Interviewer: The target is a bacterial DUF2383 domain-containing protein: MTKENIDNIQDLLVRVIDSAEGYAECAEEAKNTRFEKLFEGKAQERREFAVEIRNYLREHDKDVENDSSLLAGAHRLYVDLKSKISNDDEGILEEIIRGESKLVEKYEDTIPGIDPQYSILQTLKKQHSKVSQDLSEAKTMEKAA

The starting binder is: MTEELKKFYENLPEEYKKDFEALYKLFKKAFKNYGDLSDEEFDEFFEKFFKAYMEIEELAKNQ

Modelled complex:
Amino acid sequence: MTKENIDNIQDLLVRVIDSAEGYAECAEEAKNTRFEKLFEGKAQERREFAVEIRNYLREHDKDVENDSSLLAGAHRLYVDLKSKISNDDEGILEEIIRGESKLVEKYEDTIPGIDPQYSILQTLKKQHSKVSQDLSEAKTMEKAA
Amino acid sequence: MTEELKKFYENLPEEYKKDFEALYKLFKKAFKNYGDLSDEEFDEFFEKFFKAYMEIEELAKNQ
């Protein structure tokens, strides 16, 4: 596993953790039980995705010291947080679409660089497919509203 | 560091204090160059993130 691949996977973990927290906050703010359960279900799923990535990194993370990868992850979280603050008047669904779109982009930036011999590739492909599906469903819900 | 974050740190289980110190230093360095957040806003963001990080660690331990 290259250093660049590890750095990108660490950045992805940080974004998945933020996604889980974002859905949990949306569940707390939801006005009805249907949306509350939907958002909490997504939050829990993102926590499970984070555990999968974290477990892989624990097997390799002790051999990798990379301040730049953590700085890159922190920077992207900061940009995403700033965007949320700037658009507080958007509906919850619009905020989810924005956050999940950026998460999908991070999967798409990370996956092509990973050698197929590494098991994390199949894990990330499955996670990417589910997040992409959730994003598509969220966009459909926004148009029907 | 705000007083609220200092109290949060002091009350952390010992096993998480090293993680907190390492991540706080790195996140603070990253955000220093983009001066859009006050120290208070950054510390509030970091506390929320670190709580989520600990939730993930605890979930992994229970598997």

Designer: Every structure and outcome here is a computational prediction, not a measurement.

Interviewer: What happens on changing the binder's alanine 52 to isoleucine, in helix 3?

Designer: The starting binder has no reliable placement, so Ala52's contacts are unknown. The edit is predicted to be deleterious. This candidate cannot be placed either, leaving the cause unclear.

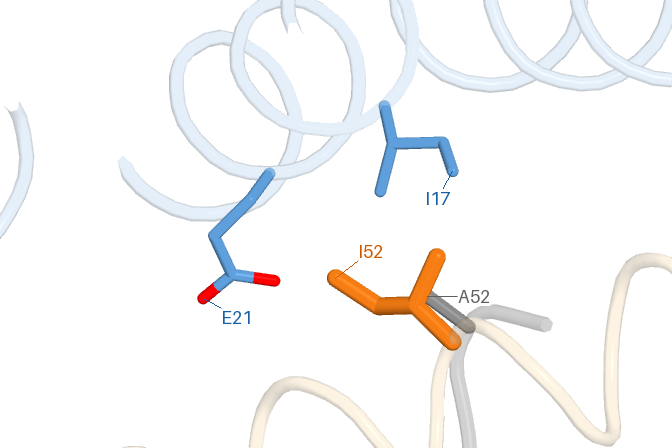
Alanine 52 (gray, old) to isoleucine (orange, new), with target Ile17 and Glu21 (blue). In every panel, a dashed line is a polar contact in that particular model; the description keeps to bonds found in a majority of the models.

Interviewer: What about tyrosine 34 to phenylalanine in the loop, with isoleucine 56 to alanine and leucine 59 to glutamate in helix 3?

Designer: Their original contacts are also unknown. The combination is predicted to be deleterious, again without a trustworthy structure to explain why.

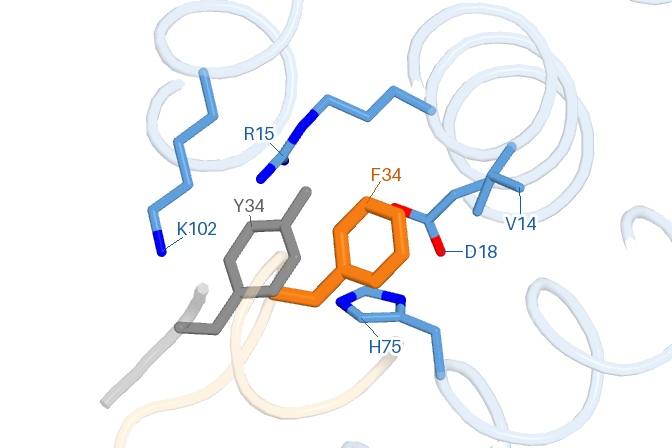
Tyrosine 34 to phenylalanine, old binder overlaid on the new pose, with target Val14, Arg15 and His75.

Interviewer: And phenylalanine 31 to isoleucine in the loop, with lysine 48 to arginine and alanine 52 to glycine in helix 3?

Designer: Against that same unplaced start, these are predicted to be strongly beneficial, and this becomes the working design. Arg48 forms salt bridges with target Asp18 and Glu25, Gly52 grazes target Ile17 and Glu21, and Ile31 has no consistent partner. Charge pairing and reduced bulk may seat the helix, though the edits' contributions are not separated here.

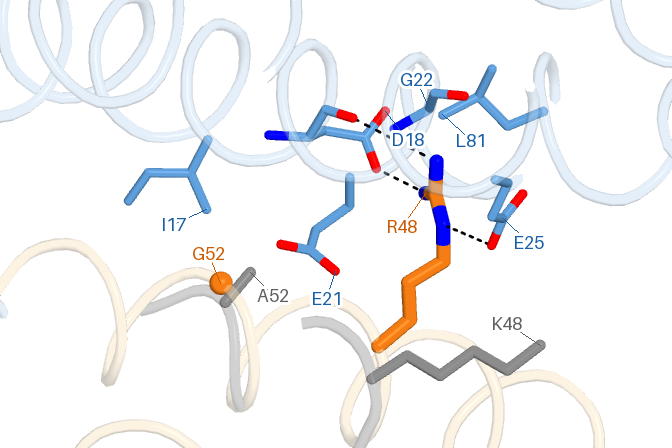
Lysine 48 to arginine and alanine 52 to glycine, with target Ile17, Asp18, Glu21 and Glu25.

Interviewer: Ile56 now rests against target Ile17, Arg47, Ala50, Val51 and Arg54. What does isoleucine 56 to valine do?

Designer: It is predicted to be beneficial and joins the working design. Valine keeps target Arg47, Ala50 and Val51. The binder shifts, giving up contacts with target His75 and Asn55 but bringing its Ile31 and Phe42 onto target Leu81, and its Leu37 onto target Ile85. The smaller side chain probably permits that seating.

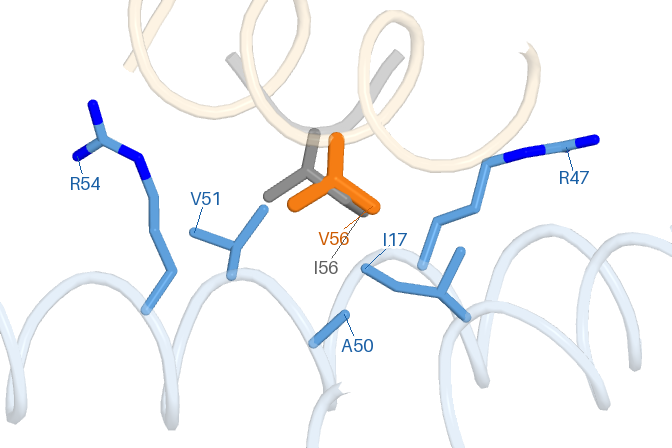
Isoleucine 56 to valine, with target Arg47, Ala50 and Val51.

Interviewer: Next, tyrosine 34 to glutamate, with phenylalanine 49 to leucine and methionine 54 to valine in helix 3?

Designer: Tyr34 brushes target Leu81, Phe49 covers target Val14 and Ile17, and Met54 lacks a steady partner. The set is predicted to be deleterious. Leu49 keeps only target Val14, and binder Phe27 loses its packing, suggesting poorer hydrophobic coverage.

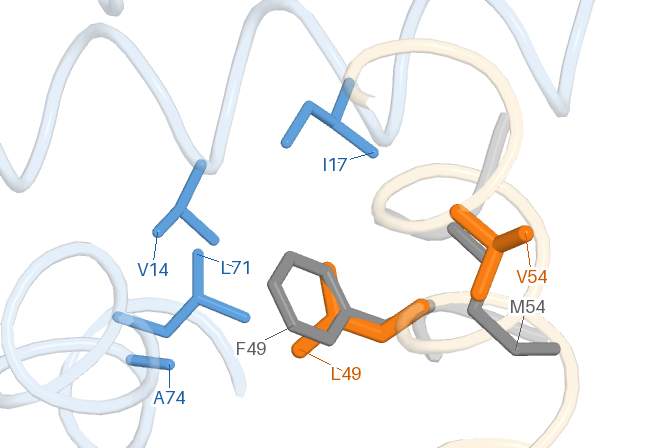
Phenylalanine 49 to leucine and methionine 54 to valine, with target Val14 and Ile17.

Interviewer: And phenylalanine 49 to leucine alone, over those same two target residues?

Designer: That too is predicted to be deleterious. Leucine meets target Ile17 and Ala74, while the binder shifts and its Phe27 loses contacts. The larger ring seems to fill this patch better.

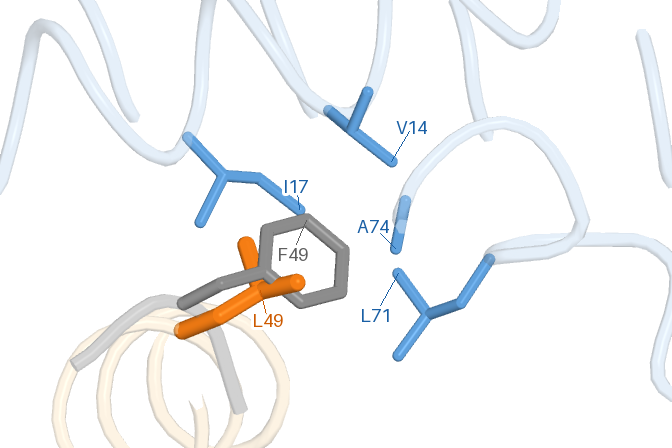
Phenylalanine 49 to leucine, with target Val14, Ile17 and Ala74.

Interviewer: How about alanine 22 to arginine in helix 2, phenylalanine 49 to lysine and leucine 59 to valine?

Designer: Ala22 grazes target Asp67, Phe49 covers its hydrophobic patch, and Leu59 lies against target Arg47, Glu48 and Val51. The edits are predicted to be strongly deleterious, leaving no reliable placement. Putting charge on that patch is one plausible cause.

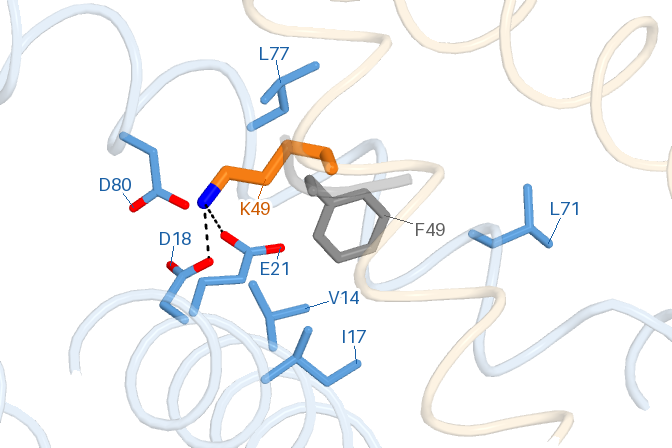
Phenylalanine 49 to lysine, with target Val14, Ile17 and Asp18.

Interviewer: In helix 2, Leu26 contacts target Leu71 and Ala74. What of leucine 26 to lysine?

Designer: It is predicted to be deleterious. Lysine only skims target Leu71 and the binder moves, probably because a charged side chain suits this nonpolar surface poorly.

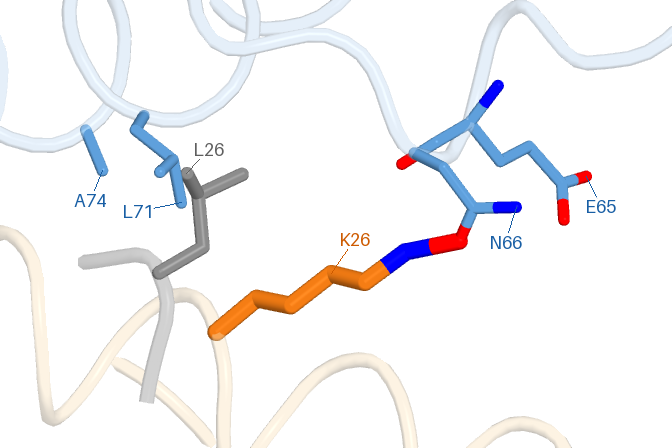
Leucine 26 to lysine, with target Leu71 and Ala74.

Interviewer: And leucine 26 to histidine, tyrosine 53 to tryptophan and leucine 59 to isoleucine?

Designer: Both leucines pack as described, while Tyr53, in helix 3, brushes target Ile17, Ser68 and Ser69. Together the edits are predicted to be deleterious. His26 loses target Ala74, Ile59 loses target Glu48, and Trp53 makes only glancing contacts. Thinner packing may be responsible.

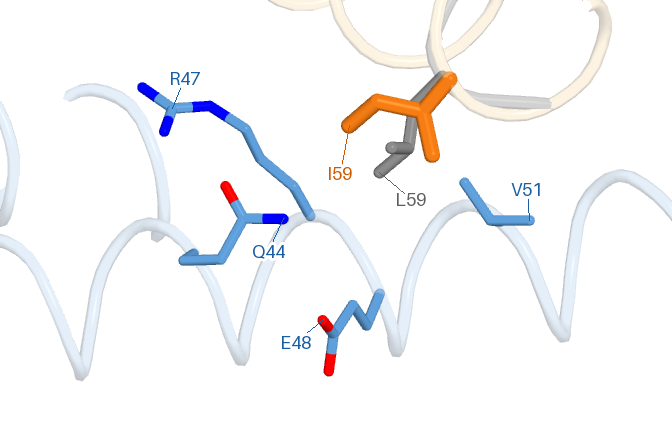
Leucine 59 to isoleucine, with target Arg47, Glu48 and Val51.

Interviewer: Tyr34 only brushes target Leu81. What does tyrosine 34 to glutamate do alone?

Designer: The edit is predicted to be neutral and is not kept. Glu34 grazes target Tyr78 instead, suggesting that neither side chain contributes much.

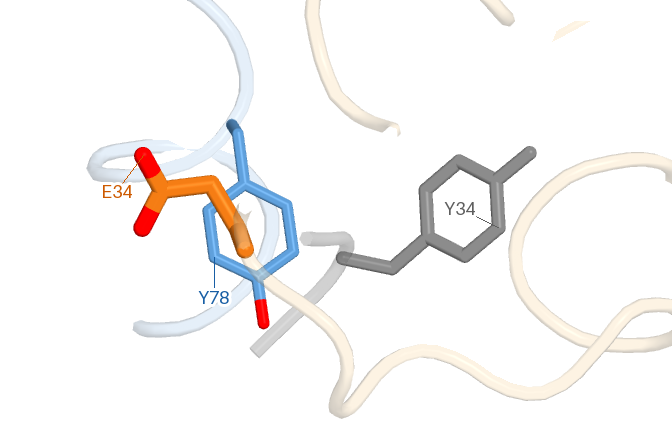
Tyrosine 34 to glutamate, old binder overlaid on the new pose, with target Tyr78.

Interviewer: Gly52 lightly touches target Ile17 and Glu21. What about glycine 52 to alanine?

Designer: That reversal is predicted to be strongly deleterious. Alanine grazes the same residues, but the binder shifts and loses packing on target Leu71 and Leu81. Apparently even a methyl group hinders the helix's close approach.

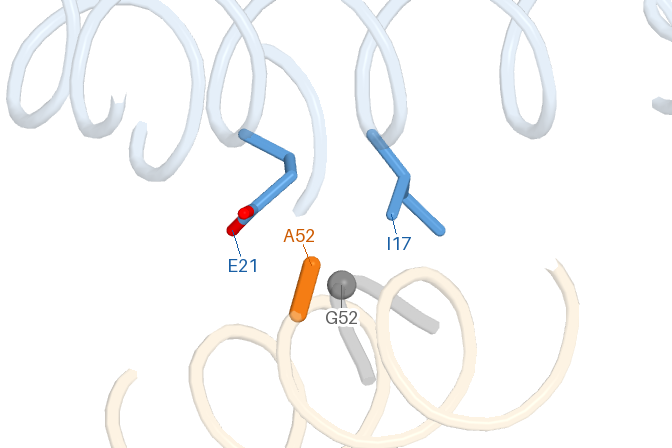
Glycine 52 to alanine, with target Ile17 and Glu21.

Interviewer: How do aspartate 19 to leucine, tyrosine 34 to leucine and glutamate 57 to valine fare?

Designer: Asp19, in helix 2, hydrogen-bonds to target Ser68, and Glu57, in helix 3, forms a salt bridge with target Arg54. Replacing them and the lightly engaged Tyr34 is predicted to be strongly deleterious. Both polar links vanish, which likely outweighs Leu34's new packing against target His75 and Val79.

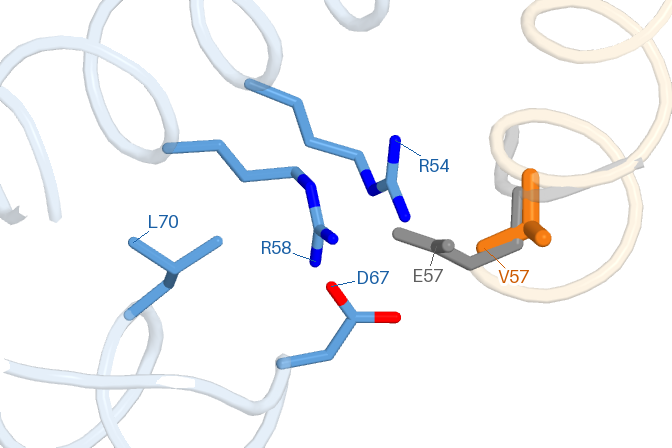
Glutamate 57 to valine, with target Arg54 and Asp67.

Interviewer: And arginine 48 to serine, glycine 52 to methionine and glutamate 55 to methionine, all in helix 3?

Designer: Arg48 pairs with target Asp18 and Glu25, Gly52 faces target Ile17 and Glu21, and Glu55 skims target Arg47. This combination is predicted to be strongly deleterious. No dependable pose remains, plausibly through lost salt bridges and crowding at position 52.

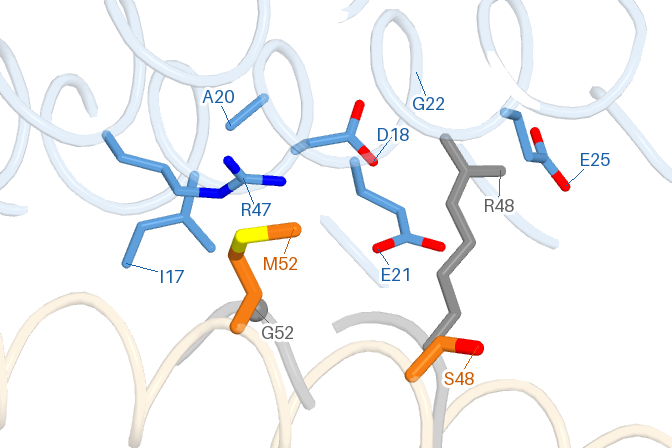
Arginine 48 to serine and glycine 52 to methionine, with target Ile17, Asp18, Glu21 and Glu25.

Interviewer: What about leucine 59 to proline, where the binder meets target Arg47, Glu48 and Val51?

Designer: Proline is predicted to be strongly deleterious, and the binder can no longer be placed reliably. Lacking a backbone amide hydrogen, proline probably disrupts helix 3 besides removing leucine's packing.

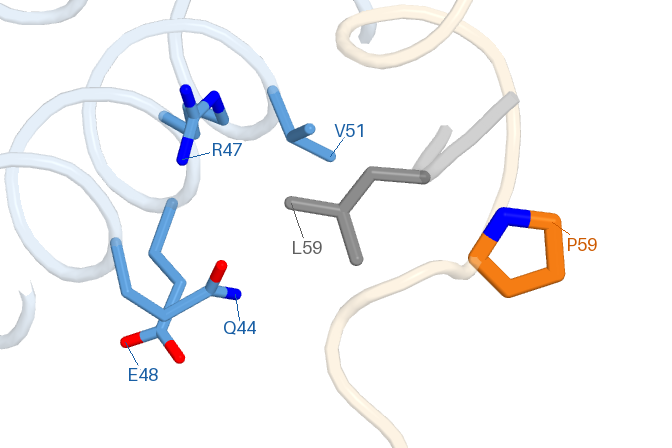
Leucine 59 to proline, with target Arg47, Glu48 and Val51.

Interviewer: Next, phenylalanine 27 to tyrosine, leucine 37 to glutamine and glutamate 55 to aspartate?

Designer: Phe27, in helix 2, contacts target Val14 and Leu77, loop residue Leu37 contacts target Leu81 and Ile85, and Glu55 skims target Arg47. The set is predicted to be deleterious. Tyr27 hydrogen-bonds to the backbone of target Ala74, and Gln37 to target Tyr78. Asp55 pairs with target Arg47 but nears the like charge of target Glu21. These polar gains apparently cannot repay the lost hydrophobic packing.

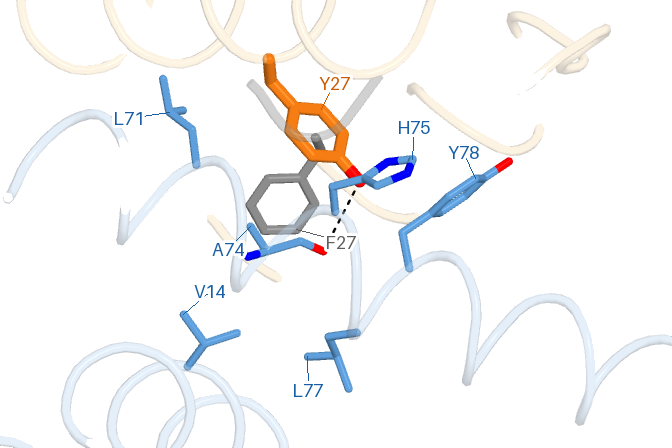
Phenylalanine 27 to tyrosine, with target Val14, Ala74, His75 and Leu77.

Interviewer: And leucine 23 to glutamine and alanine 30 to glutamate in helix 2, plus isoleucine 31 to phenylalanine?

Designer: Leu23 touches target Leu71, Ala30 target Arg76, and Ile31 target Leu77 and Leu81. The edits are predicted to be neutral, so the working design stands. Gln23 keeps its partner, Glu30 meets target His75, and Phe31 covers target Leu77 and Tyr78, perhaps offsetting packing lost elsewhere.

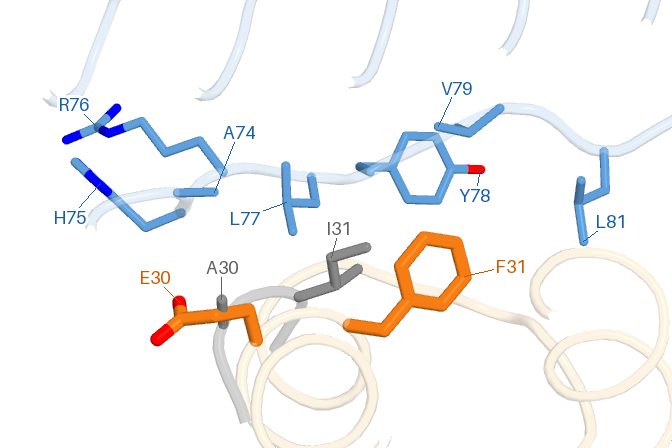
Isoleucine 31 to phenylalanine and alanine 30 to glutamate, with target His75, Leu77 and Tyr78.

Interviewer: What of aspartate 19 to serine, leucine 37 to isoleucine and glutamate 57 to tyrosine?

Designer: Asp19 engages target Ser68, Leu37 target Leu81 and Ile85, and Glu57 target Arg54. Changing all three is predicted to be strongly deleterious. No credible placement survives, possibly because separate anchors are disturbed at once.

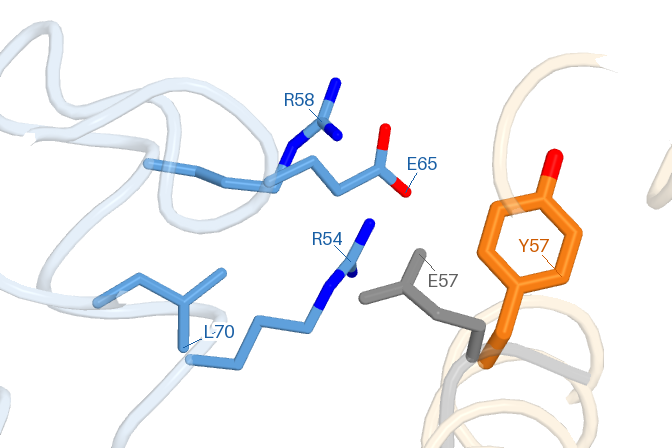
Glutamate 57 to tyrosine, with target Arg54 and Arg58.

Interviewer: How about aspartate 36 to glycine, glutamate 57 to leucine and leucine 59 to glutamate?

Designer: Loop residue Asp36 grazes target Lys82, while the others hold the target helix bearing Val51 and Arg54. These edits are predicted to be strongly deleterious. Gly36 has no stable contact, Leu57 packs without a salt bridge, and Glu59 merely brushes target Gln44. A looser fit on that helix may explain it.

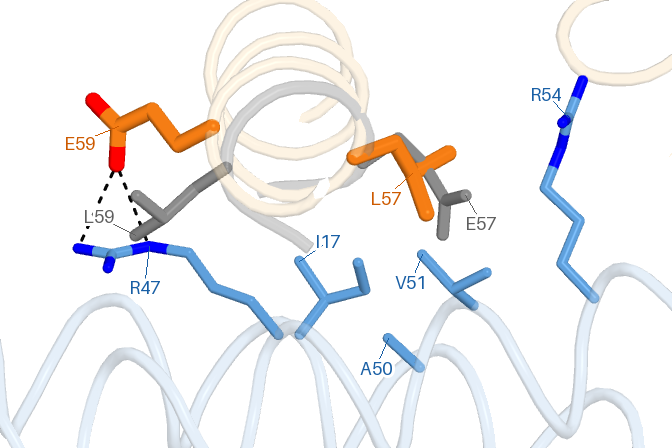
Leucine 59 to glutamate and glutamate 57 to leucine, old binder overlaid on the new pose, with target Arg47, Val51 and Arg54.

Interviewer: Asp19 hydrogen-bonds to target Ser68. What does aspartate 19 to leucine do alone?

Designer: By itself it is predicted to be strongly deleterious. Leucine finds no steady partner, the binder shifts, and its Phe27 and Ile31 lose contacts. The hydrogen bond probably helps align helix 2.

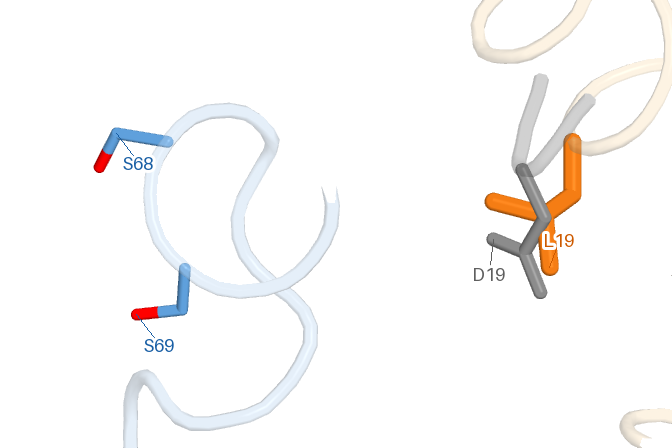
Aspartate 19 to leucine, with target Ser68 and Ser69.

Interviewer: Which candidate is best overall?

Designer: The one carrying phenylalanine 31 to isoleucine, lysine 48 to arginine, alanine 52 to glycine and isoleucine 56 to valine. Together these are predicted to be strongly beneficial over the start, with a confidently modelled interface.

Its sequence is: MTEELKKFYENLPEEYKKDFEALYKLFKKAIKNYGDLSDEEFDEFFERFFKGYMEVEELAKNQ

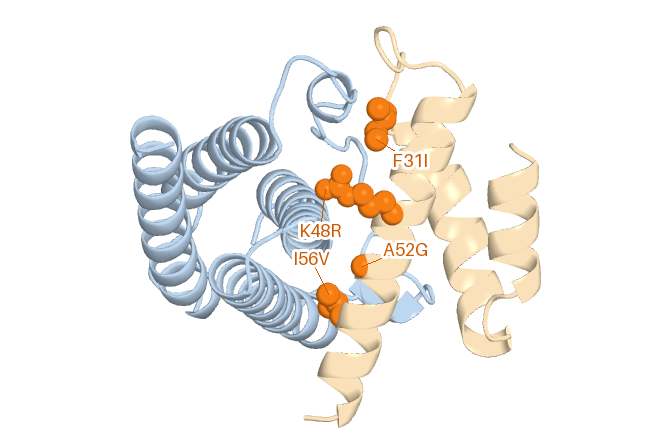
The final complex, target pale blue and binder pale orange, with side chains that differ from the start as orange spheres.

Interviewer: So what does this target want from a binder?

Designer: The predictions favor a close-fitting helix 3, with glycine at 52 and valine over isoleucine at 56. They favor hydrophobic binder residues Leu26, Phe27 and Phe49 over target Val14, Ile17, Leu71, Ala74 and Leu77, binder Leu37, Phe42 and Phe45 around target Leu81, and binder Leu59 against target Val51. The favored polar anchors are Asp19 to target Ser68, Arg48 to target Asp18 and Glu25, and Glu57 to target Arg54. Support for binder positions 27, 37, 48 and 57 comes from combined edits, and for 42 and 45 from modelled contacts alone.

Binder positions 23, 30, 31 and 34 appear more tolerant. The predictions disfavor bulk at 52, a smaller side chain at 49, lysine on the hydrophobic patch, proline at 59, and hydrophobic replacements for the polar anchors.